# Side-chain edits in a minibinder for the ribonuclease VapC

The target, bacterial ribonuclease VapC: MESILVDTSVWVDWFSRKNSHTRQINLLEDYLTEKFPVYTTAVVLQEVVQGVREDHTYLIVKDVLLNVPMLRLDPVEAAIGAADLYRSLRKKGVTIRKSNDCLIAHYAIFYDIPVLHNDADFDQIASHTALRIAV

The starting binder: DEDYYENSDYIDFDLSRRRIRILLKVFKRRFMAFIESFEENNGELDEDDDDDDDYRRRRSRRRFRRIVKIFLRLYNRLRELLKQ

Folding the sequences together gives this model.
Amino acid sequence: MESILVDTSVWVDWFSRKNSHTRQINLLEDYLTEKFPVYTTAVVLQEVVQGVREDHTYLIVKDVLLNVPMLRLDPVEAAIGAADLYRSLRKKGVTIRKSNDCLIAHYAIFYDIPVLHNDADFDQIASHTALRIAV
Amino acid sequence: DEDYYENSDYIDFDLSRRRIRILLKVFKRRFMAFIESFEENNGELDEDDDDDDDYRRRRSRRRFRRIVKIFLRLYNRLRELLKQ
Repeated sequence: MESILVDTSVWVDWFSRKNSHTRQINLLEDYLTEKFPVYTTAVVLQEVVQGVREDHTYLIVKDVLLNVPMLRLDPVEAAIGAADLYRSLRKKGVTIRKSNDCLIAHYAIFYDIPVLHNDADFDQIASHTALRIAV
Repeated sequence: DEDYYENSDYIDFDLSRRRIRILLKVFKRRFMAFIESFEENNGELDEDDDDDDDYRRRRSRRRFRRIVKIFLRLYNRLRELLKQ
């Protein structure tokens, strides 16, 4: 099974009880249990942990994500790549309101790794770019 | 355009016992693979070779101990969740 980059939306769903049966959650659990490579990024880590209110839970979620392999890019290169992606989509009439989604997509395109997500922004990006979607 | 979750200032995280057990299994497996890889790369752990790479062995051992500490911290935190 090919490596995946897991987006914020799927991590949040997985850490909560509300979306226990989605295709995205099932795939994440298969990857975790079957030794297939799962990746995150620093921006995904930030988005997930900043949404955790309770300090005890925050420490646990943070430690879990710190033990997931992390894709890395030079921050300036990543910023430029994300901005270029956003601008190219705008020229095609597509506005991605969450700028971090373009940053996450840039990581996925750069490393040629499909993204696992529950956020329609990534479907829009994929329809106009080299971004691949895991499910 | 106010269908955002602004009346909720946070995301309610509540990790099920099943998912905690998944994390324990996954991270224990990854930790065991790390130990095995460390032994292979440092193959002769009890070897007292007289080569002059002592600072590299000390740096390798420090990194090893740090990773063990990080794993034990996570493992203990997950175990505490299961007690609730």

The site on VapC is largely helical. It includes nonpolar residues such as Trp14, Phe15, Leu32, Ile60 and Val64, and charged ones such as Arg17, Glu29, Lys35, Arg53 and Asp63. The 84-residue binder meets it with an N-terminal loop and two helices.

All structures and binding effects described here are predicted by a model, not measured in a laboratory. Every edit is to the binder, and each design is compared with the baseline, the best design up to that point.

## Phe13Asp + Arg73Lys

Loop residue Phe13 lies against target Phe15, Val48, Val52, Thr57 and Val61, while Arg73 in helix 2 pairs with target Asp63. The design is disfavored by the calculation and has no reliable pose. Lysine preserves the charge, so aspartate in a nonpolar pocket is the likelier, though unisolated, cause.

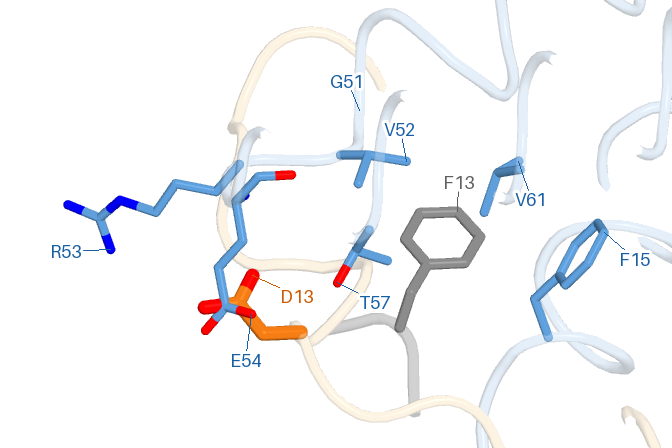
Phe13Asp overlaid on the baseline pose near target Phe15, Val52 and Val61, with the old side chain gray, the new orange and the target blue. Throughout, dashed lines are the polar contacts of just the one model drawn; the description keeps to bonds found in a majority of the models.

## Tyr10Gly + Arg77Leu

Loop residue Tyr10 rests on target Arg53. Arg77, in helix 2, contacts target Leu59 and Ile60 and forms a salt bridge with Asp63. Predicted affinity decreases, and the binder's placement becomes uncertain. Leucine cannot form that bridge, but either edit could be responsible.

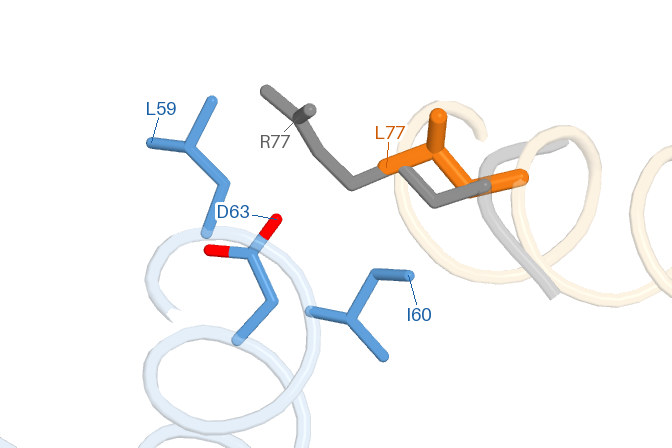
Arg77Leu beside target Leu59, Ile60 and Asp63.

## Asp1Asn + Arg29Glu

Asp1 has no stable contact. Arg29, in helix 1, hydrogen-bonds to the backbone of target Leu32 and lies against Lys35. This design comes out ahead in the prediction and becomes the baseline. Asn1 stays free, while the new glutamate forms a salt bridge with Lys35. Removing a positive charge beside that lysine plausibly helps.

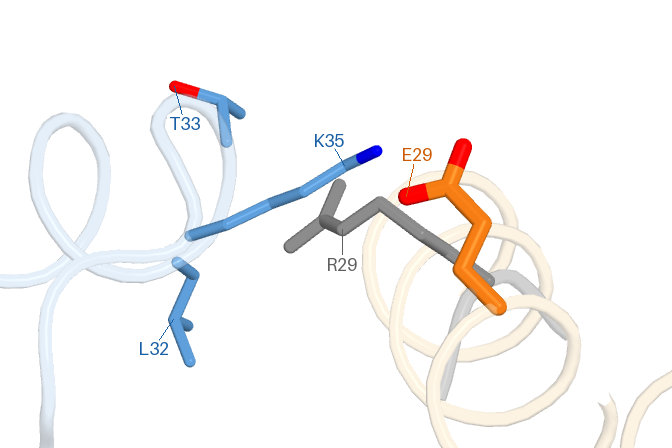
Arg29Glu with target Leu32, Thr33 and Lys35.

## Asp14Leu + Leu23Asn + Arg73Tyr

Loop residue Asp14 pairs with target Arg17 and shares a backbone hydrogen bond with Phe15. Leu23, in helix 1, touches target Trp14 and Val64, and Arg73 bridges to Asp63. The design underperforms badly in silico, yielding no dependable pose. Two charge pairs and a hydrophobic contact are disturbed together, so their costs cannot be separated.

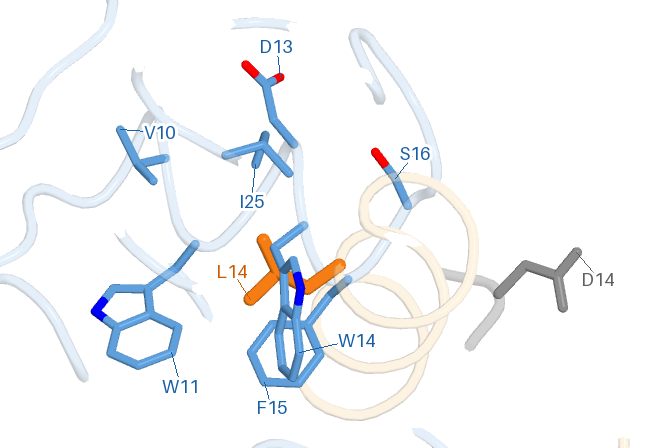
Asp14Leu overlaid on the baseline pose near target Trp14, Phe15 and Ser16.

## Asp9Gln + Arg77Leu

Loop residue Asp9 grazes target Gly51, and Arg77 spans target Leu59, Ile60 and Asp63. The variant is predicted to bind more weakly. Gln9 only brushes Gln50 and Gly51. Leu77 keeps both nonpolar contacts but loses the salt bridge, suggesting that packing alone is insufficient here.

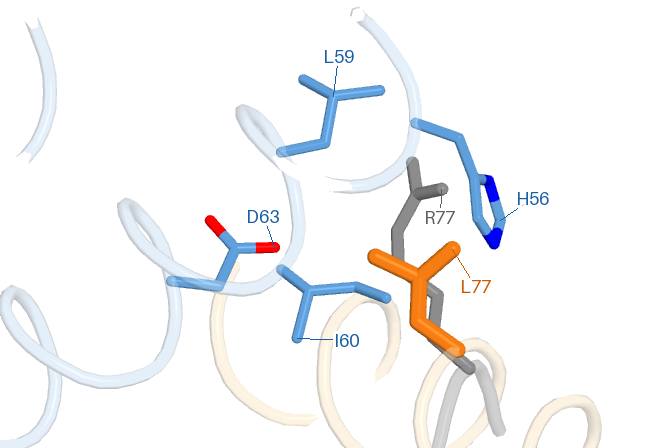
Arg77Leu among target His56, Leu59, Ile60 and Asp63.

## Asp14Leu + Ile22Tyr + Arg73Gln

Asp14 and Arg73 pair with target Arg17 and Asp63, respectively, while Ile22 in helix 1 lightly touches target Glu29, Leu32 and Thr33. Predicted affinity decreases sharply, and no trustworthy pose emerges. Neutralizing both charges may explain this, although the bulky tyrosine could contribute.

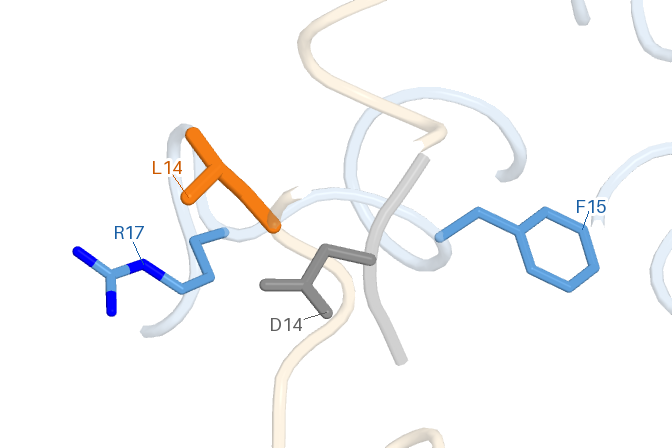
Asp14Leu next to target Phe15 and Arg17.

## Leu15Gly + Arg77Gln

Loop residue Leu15 sits against target Phe15, and Arg77 bridges to target Asp63. The calculation strongly disfavors the pair and cannot place the binder with confidence. Glycine removes a hydrophobic side chain and loosens the backbone, while glutamine lacks a charge; both may matter.

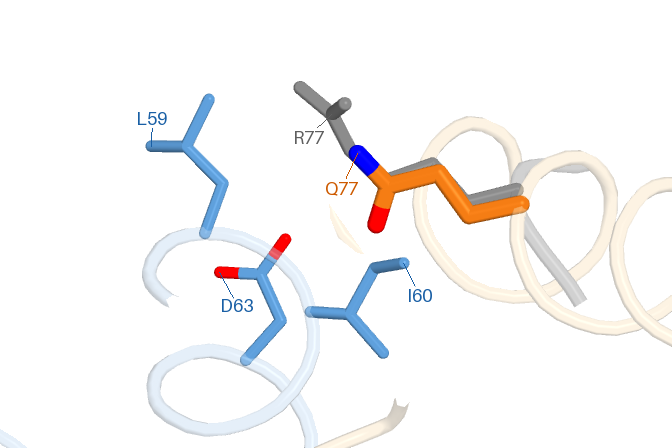
Arg77Gln overlaid on the baseline pose near target Leu59, Ile60 and Asp63.

## Glu2Asp

Glu2, near the N-terminus, has no lasting partner on the target. Predicted affinity is essentially unchanged, and the baseline stands. The shorter aspartate likewise makes no steady contact.

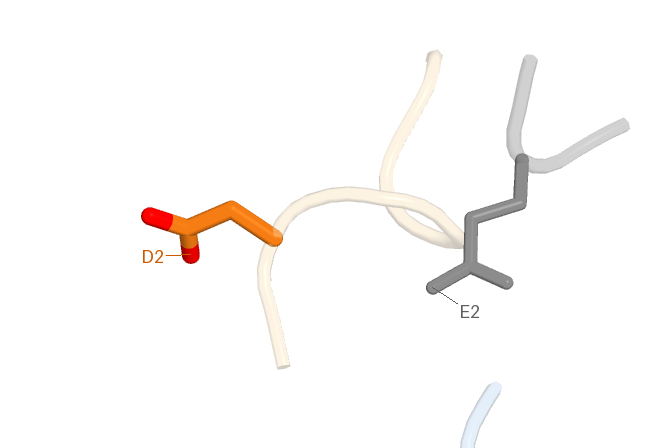
Glu2Asp, with the old binder overlaid on the new pose and no target residue close enough to draw.

## Tyr10Gly + Glu29Ser + Ile67Arg

Tyr10 leans on target Arg53, binder Glu29 pairs with target Lys35, and Ile67 in helix 2 has no regular contact. The combination outperforms the baseline in silico and replaces it.

Ser29 hydrogen-bonds to Lys35, so a salt bridge there appears dispensable, and Arg67 hydrogen-bonds to target Asn67. Gly10 scarcely touches the target, but binder Ile11 trades packing on Val12 and Gly51 for a backbone hydrogen bond with Arg53, which also gains a salt bridge to binder Asp12. Glycine may let the loop resettle, though no edit can be credited alone. Its acceptance here points to Arg77Leu as the liability in their earlier pairing.

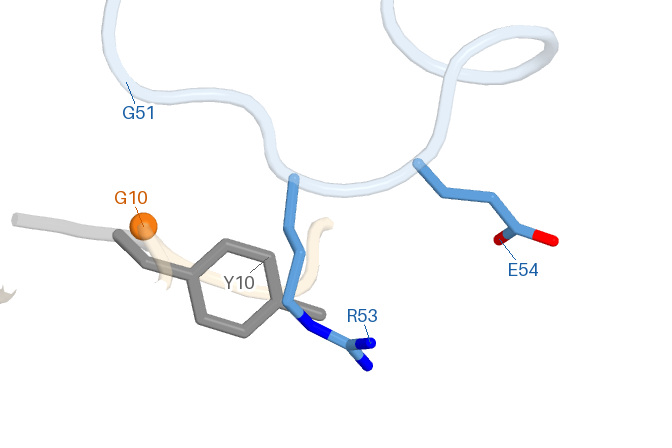
Tyr10Gly near target Gly51, Arg53 and Glu54.

## Leu15Ala + Leu78Gln

Leu15 contacts target Phe15, and Leu78 in helix 2 just reaches target Ile60. The design comes out far behind in the prediction, without a credible pose. Both designs that shrink Leu15 fare poorly, hinting that its bulk matters, but each carries a second edit.

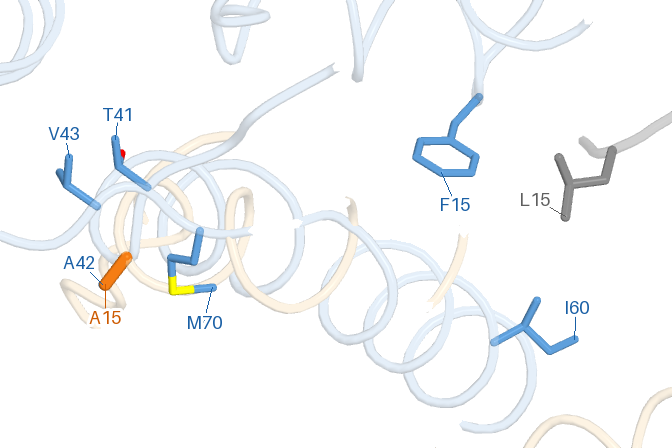
Leu15Ala overlaid on the baseline pose near target Phe15 and Ile60.

## Leu74Asp

Leu74, in helix 2, nestles against target Asp63, Val64 and Asn67. With this single edit, the binder is predicted to bind more weakly. Asp74 loses Val64 and Asn67 and sits close to the like-charged Asp63, while several contacts shift elsewhere. Repulsion and lost hydrophobic packing are the probable causes.

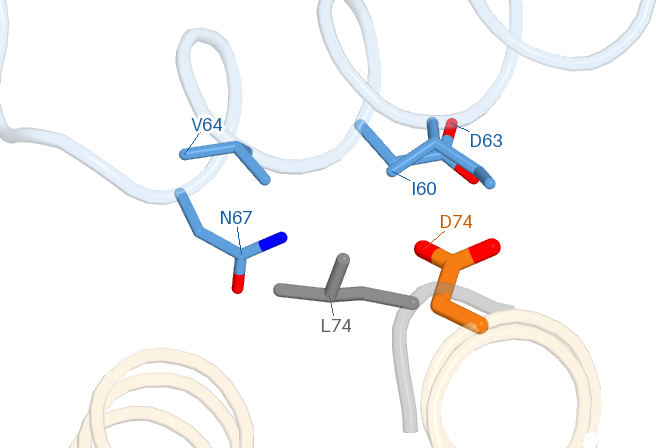
Leu74Asp facing target Asp63, Val64 and Asn67.

## Leu23Arg + Arg73Leu + Leu74Ile

Leu23 touches target Trp14 and Val64, Arg73 pairs with Asp63, and Leu74 contacts Asp63, Val64 and Asn67. This design is heavily disfavored by the calculation, and its pose is unresolved. A charge on a nonpolar patch and a missing salt bridge could each contribute, leaving the effect of isoleucine unknown.

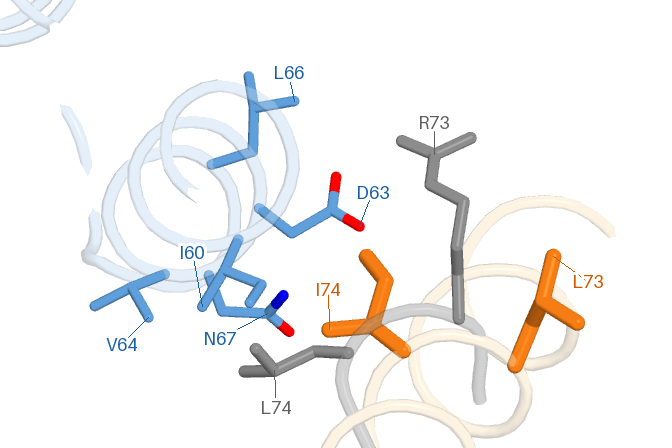
Arg73Leu and Leu74Ile overlaid on the baseline pose near target Asp63, Val64 and Asn67.

## Asp14Tyr + Arg77Ile

Asp14 and Arg77 form salt bridges with target Arg17 and Asp63, respectively. Predicted affinity falls steeply, and no convincing pose remains. Neither replacement is charged, so losing both bridges is a reasonable explanation.

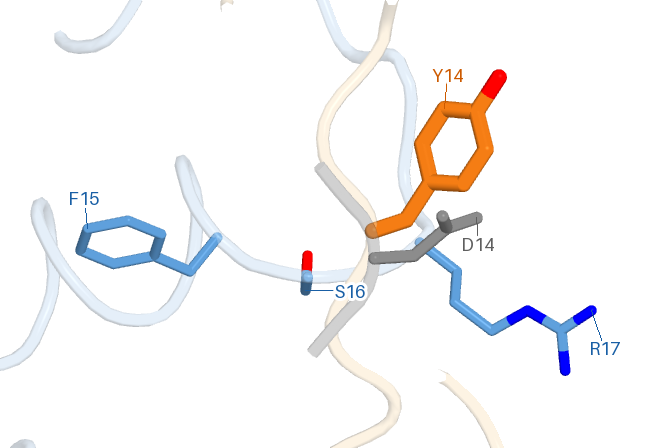
Asp14Tyr beside target Phe15, Ser16 and Arg17.

## Ile70Leu

Ile70, in helix 2, contacts target Leu66 and makes a backbone hydrogen bond to Asn67. The edit is favored by the calculation and is carried forward. Leucine keeps both interactions, so the local contacts do not explain the gain. Elsewhere, binder Glu2 no longer lies near the like-charged target Asp119.

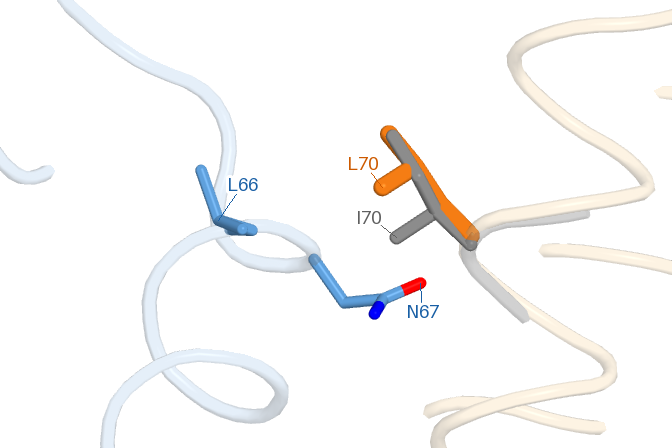
Ile70Leu with target Leu66 and Asn67.

## Val26Phe + Leu70Val

Val26, in helix 1, touches target Leu32, while Leu70 meets target Leu66 and Asn67. The new design is predicted to bind more tightly and becomes the baseline. Phe26 reaches Lys35 as well as Leu32, Val70 retains its predecessor's contacts, and binder Arg30 now meets target Pro69. The ring probably covers more surface, although its effect is not isolated.

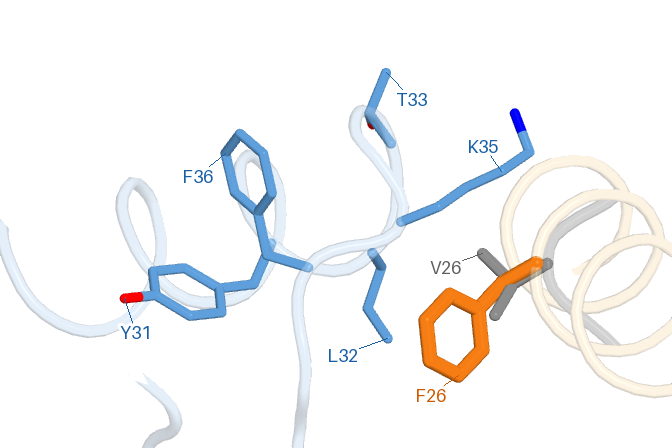
Val26Phe near target Tyr31, Leu32, Lys35 and Phe36.

## Glu2Asp

In this baseline, Glu2 lies near the like-charged target Glu47. The edit comes out about level in the prediction and is not retained. Asp2 forms a salt bridge with target Lys98, and binder Arg67 regains its hydrogen bond to Asn67. Charge pairing at an exposed chain end may be worth little.

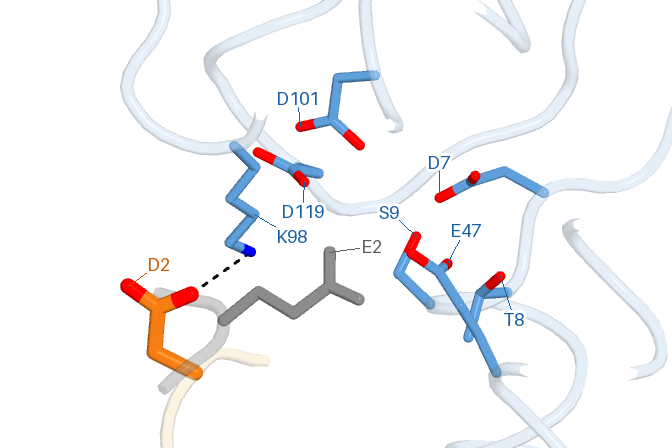
Glu2Asp among target Glu47, Lys98 and Asp119.

## Glu40Ala

Glu40, in helix 1, makes no persistent contact with the target. The calculation finds little difference, so the baseline is kept. Ala40 is also uninvolved, consistent with a position outside the interface.

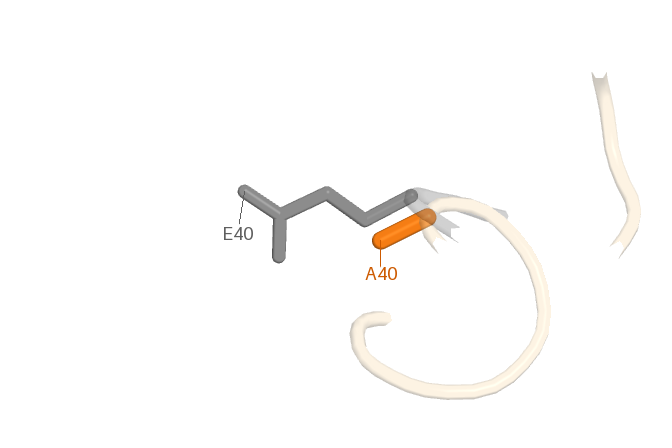
Glu40Ala, with no target residue near enough to show.

## What VapC asks of a binder

The best design carries Asp1Asn, Tyr10Gly, Val26Phe, Arg29Ser, Ile67Arg and Ile70Val. It comes out far ahead of the starting binder in the prediction, with a confidently modelled interface.

Its sequence: NEDYYENSDGIDFDLSRRRIRILLKFFKSRFMAFIESFEENNGELDEDDDDDDDYRRRRSRRRFRRRVKVFLRLYNRLRELLKQ

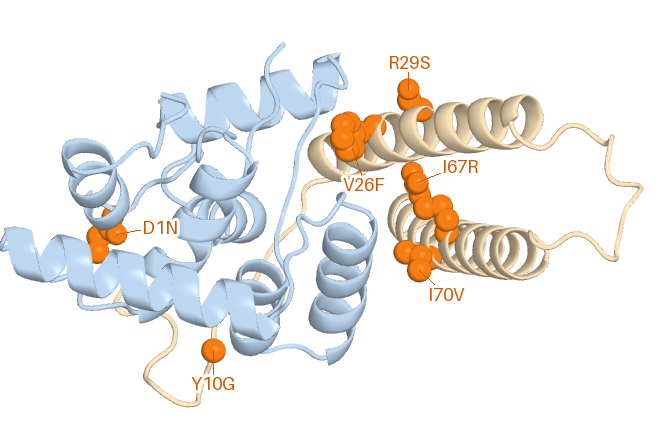
The final complex, with the target pale blue, the binder pale orange and side chains that differ from the start as orange spheres.

The predictions favor a hydrophobic center. Binder Phe13 fills the pocket around target Phe15, Val48 and Val61, Leu15 covers Phe15, Leu23 meets Trp14 and Val64, and Leu74 also rests on Val64. Around this center they favor complementary charges: Asp14 for target Arg17, and Arg73 and Arg77 for Asp63. Binder Arg18 and Arg19 also pair with target Glu29, but are never edited.

At the margins, the favored designs have glycine at binder position 10, in a loop that hydrogen-bonds to target Gly51 and Arg53. They place an aromatic ring at 26 against Leu32 and Lys35, serine or glutamate rather than arginine at 29, and an aliphatic residue at 70 against Leu66. The edits at 2 and 40 make little difference.

The calculations argue against polar or charged residues at the hydrophobic positions, shrinking Leu15, and giving up the salt bridges to Arg17 and Asp63. Of these warnings, only the one against aspartate at 74 rests on a single edit; the rest are inferred from combinations.